# Minibinder variants against a bacterial cyclase

Target cyclase: MPTFDFEFIVNAPLCVVQDFHRDTRALKLLTPPPTVVQLHKIEPLAEGSVSEFTLWVGPLPLKWRAVHHNVGPAGFTDVQESGPAKKWEHTHTFEIVNPESTRILEHIEFEHRRDFWGIVTRILFARPNLFAMFTYRKLVTRLRCTRKTISIHSQQR

Starting binder: GEEISVELEEYDNPPALVITIEKGDKKIQIELVENPESKNPNDGYISIIVFDKKDPKNYKYYVMPKSKDNGKDLIEFVLSLL

All structures and binding effects described here are model predictions, not experimental findings.

## The early strands and their connecting loop

Problem: The starting design, our first incumbent, has no reliably placed contacts. Is its P14K/V18M mutant, altered in a loop and strand 2, a gain, a loss or neutral for predicted binding?

Solution: Loss. The mutant also lacks a reliable pose, so contacts cannot explain the result.

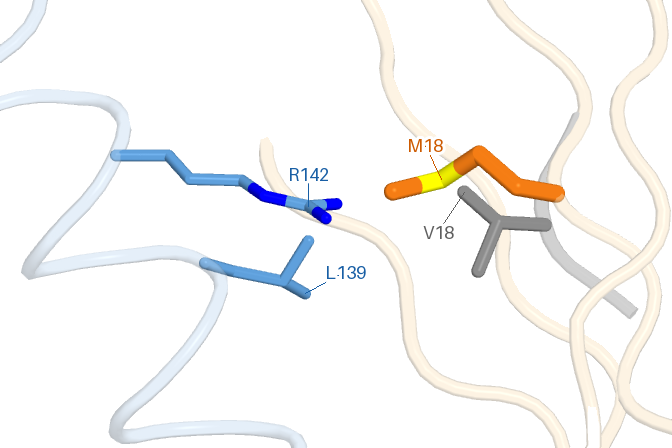
V18M near target L139 and R142, with the old binder overlaid on the new pose (old side chain gray, new orange, target blue). The close-ups each come from a single predicted structure, whose polar contacts are dashed; the discussion ignores those that don't recur across predictions.

Problem: S5H and L8T alter strand 1 of the same unplaced binder. Is predicted binding up, down or flat?

Solution: Down. The docking remains uncertain and offers no structural reason.

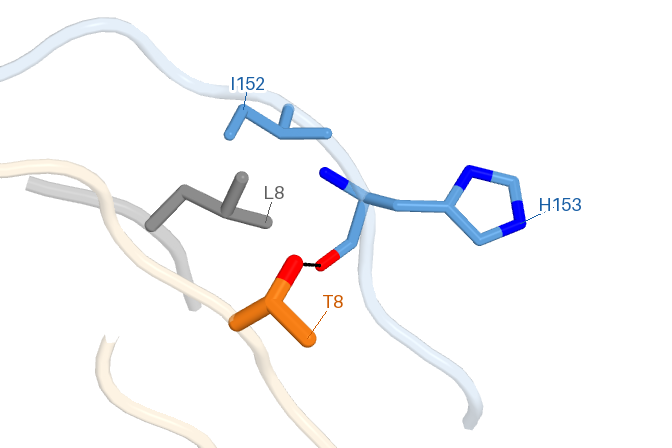
L8T with target I152 and H153.

Problem: Loop residue N13 and strand 4 residue F51 likewise have no dependable contacts. How does N13F/F51Y affect predicted affinity?

Solution: It increases greatly, and this mutant becomes the incumbent. F13 nestles against target F20, D23, R25 and L29, while Y51 meets target I96. The new phenyl ring plausibly anchors the loop on a partly hydrophobic patch, but neither substitution is tested alone.

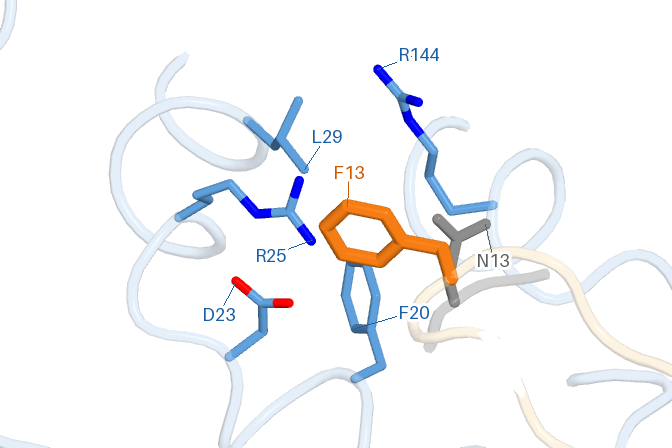
N13F with target F20, D23, R25, L29 and R144.

## Strands 3 to 5 and nearby loops

Problem: K27, on strand 3, rests against target P99. Is K27V a predicted gain, loss or neutral change for binding?

Solution: A large gain, and K27V is carried forward. Valine touches the same proline, so the contacts alone do not explain it. A compact nonpolar side chain may suit that ring better than a flexible, charged one.

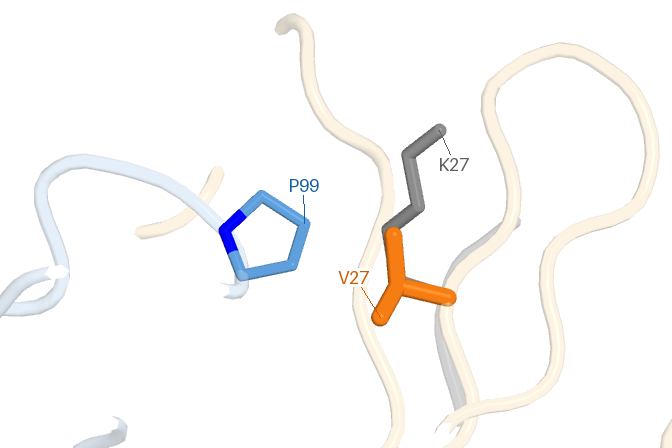
K27V with target P99.

Problem: Loop residue Y59 lies against target L14, P73 and I96, and Y61 on strand 5 also meets that proline. Does Y59V/Y61A leave modelled binding up, down or flat?

Solution: Down. A61 still reaches target P73, but V59 keeps only target L14. The smaller side chains probably cover less of this hydrophobic surface.

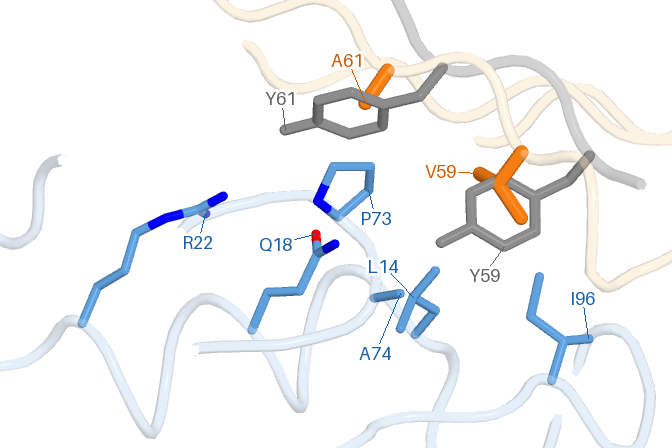
Y59V and Y61A with target L14, Q18, R22, P73, A74 and I96.

Problem: Loop residue F13 contacts target F20, D23, R25 and L29, while S47 on strand 4 grazes target C15. What does F13Y/S47L do to expected affinity?

Solution: It decreases. Y13 stays on the patch, hydrogen-bonds to target D23 and reaches target R144. L47 skims target C15 and Q18, and binder Y11 loses target C145. Burying a hydroxyl may cost more than its bond repays, though the leucine could also be responsible.

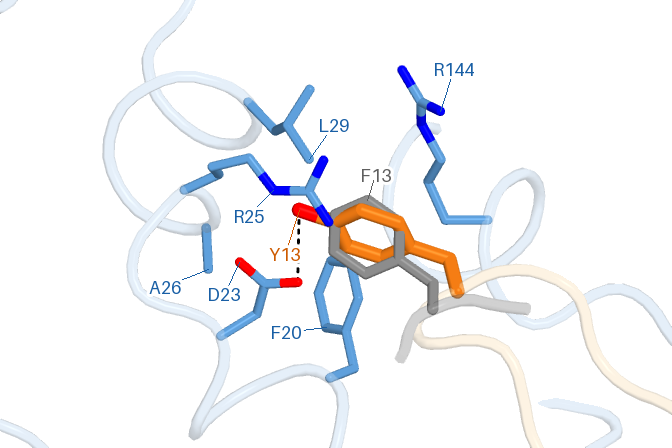
F13Y with target F20, D23, R25, A26, L29 and R144.

## Strand 1 and the face of the sheet

Problem: Loop residue E3 brushes target Q155, Q156 and R157, and E10 on strand 1 forms a backbone hydrogen bond with target K148. Is E3K/E10K a gain, a loss or neutral for predicted binding?

Solution: Neutral, so the incumbent stays. K3 contacts target Q155, and K10 keeps the bond. A link between backbones is presumably indifferent to side-chain charge.

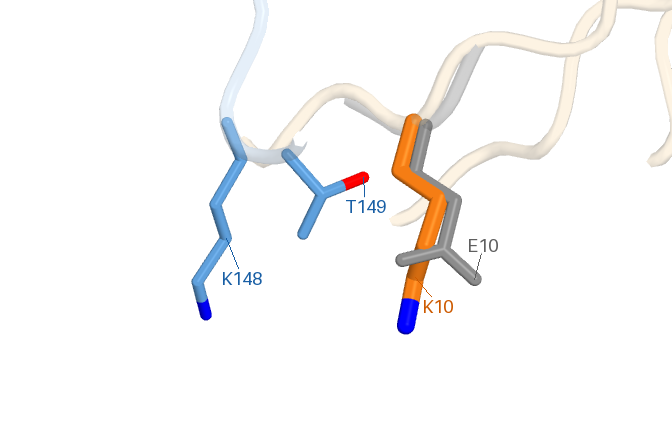
E10K with target K148 and T149.

Problem: Y11 on strand 1 sits among target P13, V16, C145, T146 and R147, while V33 on strand 3 just reaches target D19. With Y11E/V33Y, is computed binding up, down or flat?

Solution: Down. The binder docks differently: E11 touches target I9 and forms a salt bridge with target R103, while Y33 meets target T135 and hydrogen-bonds to target K138. Replacing an enclosed ring with a charge may undermine the original pose, although both substitutions could contribute.

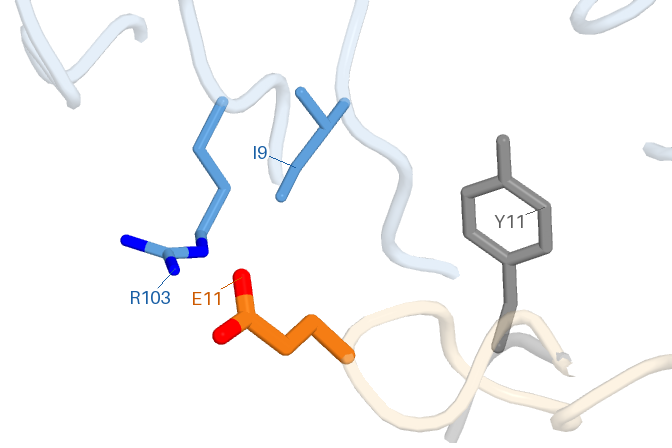
Y11E with target I9 and R103, the old binder overlaid on the new pose.

Problem: Y11L alone replaces that same well-surrounded tyrosine. What happens to predicted affinity?

Solution: It decreases sharply. L11 retains only target V16 and R147, and binder Q29 loses target P99. New backbone bonds from binder I4 and V6 to target S154 and I152 do not compensate. Hydrophobicity alone seems insufficient here, and the site probably needs the reach of a broad ring.

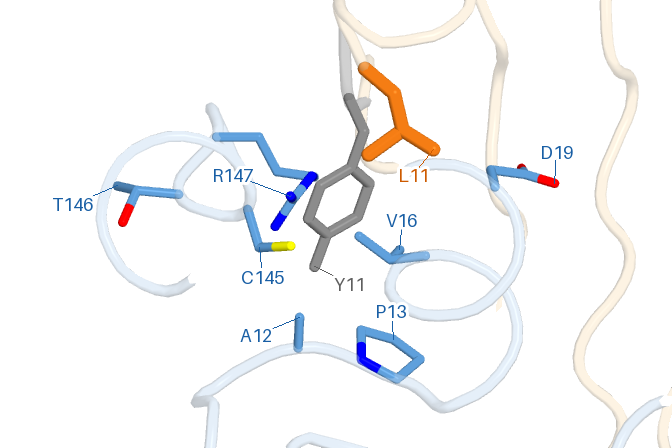
Y11L with target A12, P13, V16, D19, C145, T146 and R147.

Problem: V6 on strand 1 pairs its backbone with target S154, and I49 on strand 4 touches target L14 and C15. For modelled binding, is V6I/I49L a gain, a loss or neutral?

Solution: Neutral. I6 pairs with target H153 instead, and L49 keeps only target L14. Both substitutions preserve aliphatic character, which may be enough.

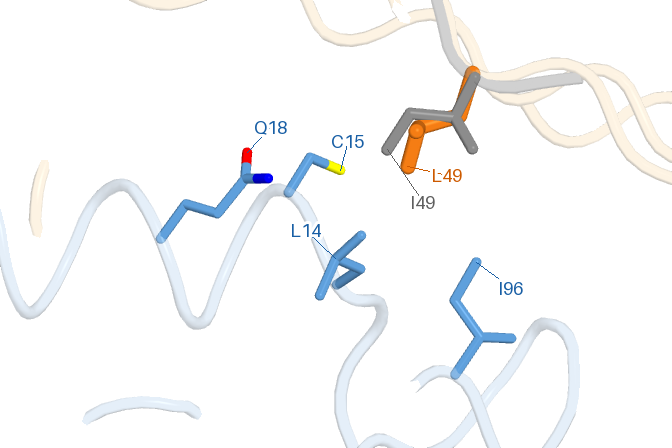
I49L with target L14, C15, Q18 and I96.

Problem: L8 on strand 1 lightly contacts target I150, S151 and I152, while Y61 leans on target P73. Is predicted binding up, down or flat with L8I/Y61A?

Solution: Flat. I8 settles against target I152, and A61 keeps the proline contact. This points to Y59V as the likelier cause of the earlier Y59V/Y61A loss, without proving it.

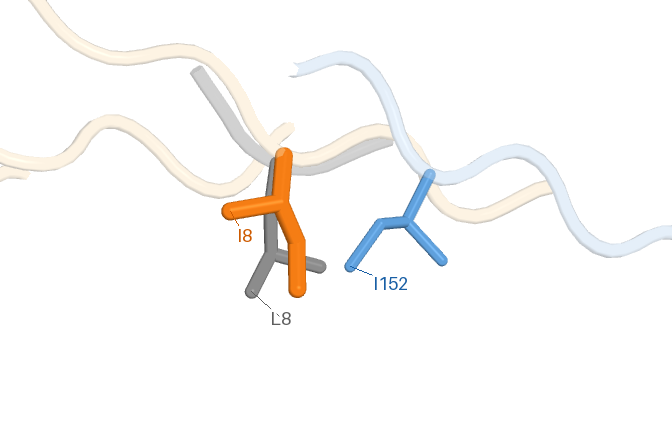
L8I with target I152.

Problem: E3 skims the target's tail, and I49 meets target L14 and C15. How does combining E3K with I49L affect expected affinity?

Solution: There is no discernible effect. K3 has no lasting contact, and L49 retains target L14. Binder Y61 gains a hydrogen bond to target Q18 as binder V18 loses target C15, small shifts that may offset each other.

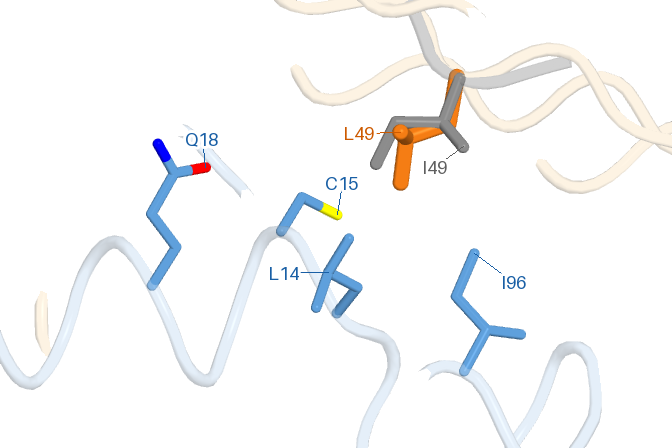
I49L beside target L14, C15, Q18 and I96.

## The target helix around D19 and the interface rim

Problem: On strand 3, Q29 touches target P99 and hydrogen-bonds to its backbone, while E31 lies against target C15, close to target D19. Is Q29S/E31S a gain, a loss or neutral for predicted binding?

Solution: Gain, giving a new incumbent. S31 keeps target C15 and hydrogen-bonds to target D19, while S29 grazes target P13 and C15. Binder P14 and E22 pick up target D23 and P99, respectively. Trading repulsion between acids for a hydrogen bond is a likely reason, though the two substitutions are not separated.

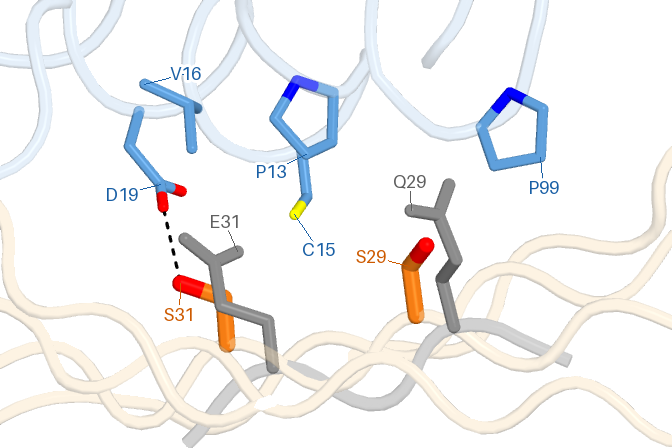
E31S and Q29S with target P13, C15, V16, D19 and P99.

Problem: Loop residue N40 makes no consistent target contact. Does N40G leave computed binding up, down or flat?

Solution: Flat, and it is not kept. Glycine makes no steady contact either, although binder V33 settles onto target D19. The position probably lies too far out to matter.

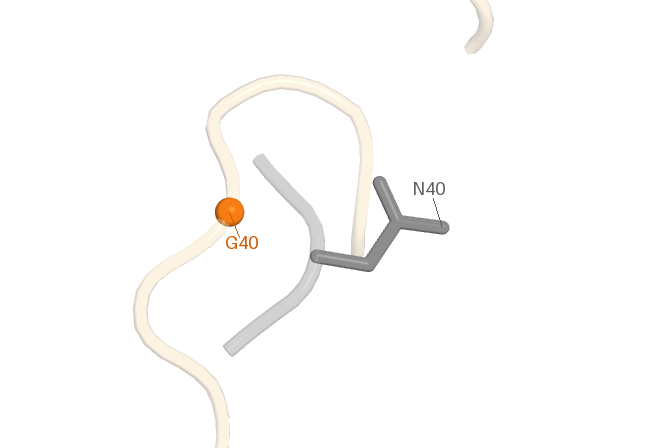
N40G, with no target residue close enough to draw.

Problem: E9 on strand 1 forms a salt bridge with target R147, and loop residue P14 rests on target D19 and D23. How does E9S/P14L affect predicted affinity?

Solution: It falls steeply. S9 still touches the arginine but loses the salt bridge, and the leucine keeps proline's partners. Binder L8 and Y11 gain contacts, yet F13 loses target R25 and E22 loses target P99. The missing charge pair, a less rigid loop, or both may be responsible.

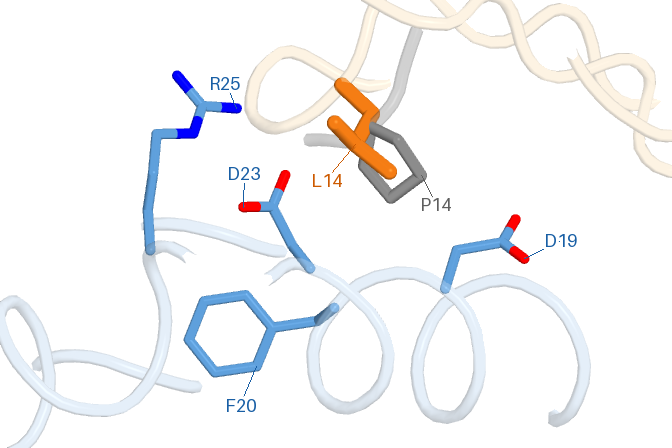
P14L with target D19, F20, D23 and R25.

Problem: V18 on strand 2 contacts target C15, and V33 on strand 3 brushes target D19. Is V18F/V33N a gain, a loss or neutral for modelled binding?

Solution: A large loss. F18 spreads over target C15, V16 and D19, and N33 hydrogen-bonds to that aspartate. Among other shifts, binder P14 trades target D23 for F20. The added contacts do not explain the decline, though a bulky ring might crowd the helix.

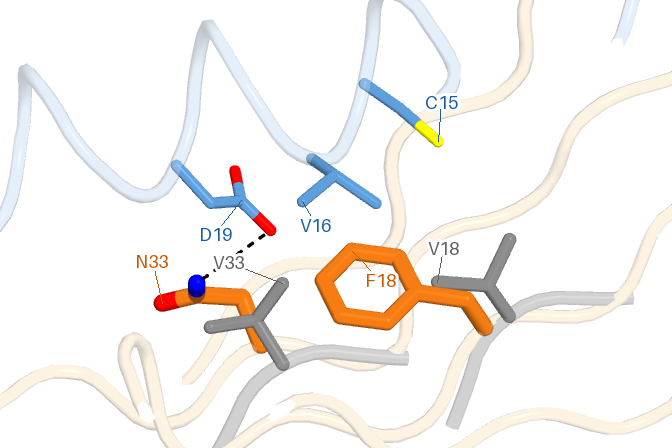
V18F and V33N with target C15, V16 and D19.

Problem: Loop residue K53 lies on target P99, and Y61 on target P73. With K53R/Y61M, is predicted binding up, down or flat?

Solution: Flat, so the incumbent stands. R53 only grazes its proline, while M61 meets target Q18 and P73. Position 61 again appears tolerant.

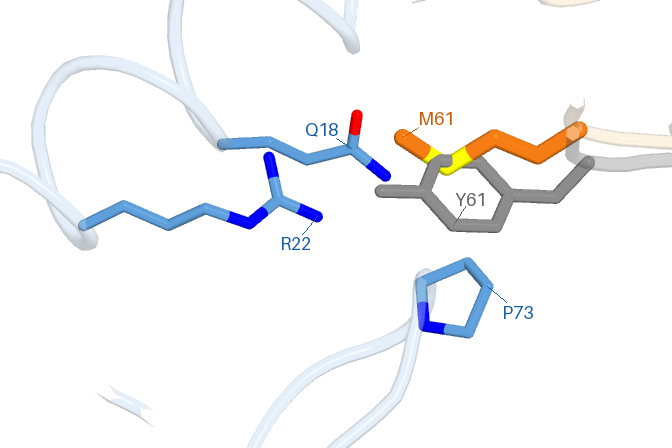
Y61M with target Q18, R22 and P73.

## The whole interface

The best design carries N13F, K27V, Q29S, E31S and F51Y. It has a confidently modelled interface and is predicted to bind far better than the start.

Final binder: GEEISVELEEYDFPPALVITIEKGDKVISISLVENPESKNPNDGYISIIVYDKKDPKNYKYYVMPKSKDNGKDLIEFVLSLL

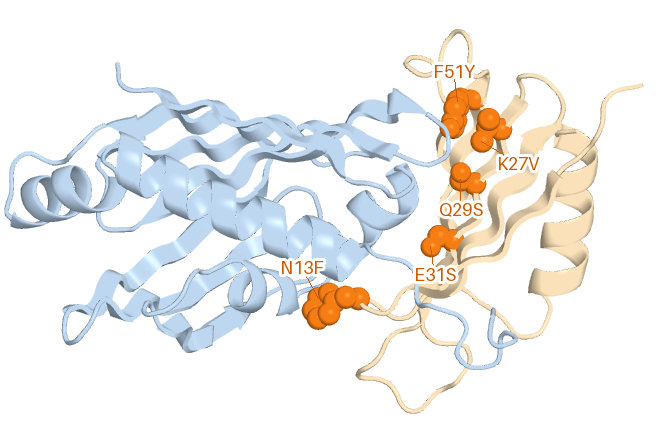
The final complex, with the target pale blue, the binder pale orange and side chains that differ from the start as orange spheres.

The predictions favor aromatic anchors on the binder: tyrosine at 11 against target V16 and C145 to R147, phenylalanine at 13 against target F20 and L29, and probably tyrosines at 51 and 59 near target I96. They also favor compact side chains, with valine at 27 beside target P99 and serines at 29 and 31 near target C15 and D19. The evidence is firmest for positions 11 and 27, each changed alone.

Paired substitutions suggest keeping an acid at 9 for target R147, proline at 14, and small nonpolar residues at 18 and 33. Positions 3, 10, 40 and 61 look permissive. The predictions argue against removing the ring at 11 and, more tentatively, against a hydroxyl on the ring at 13, extra bulk at 18, or an acid facing target D19.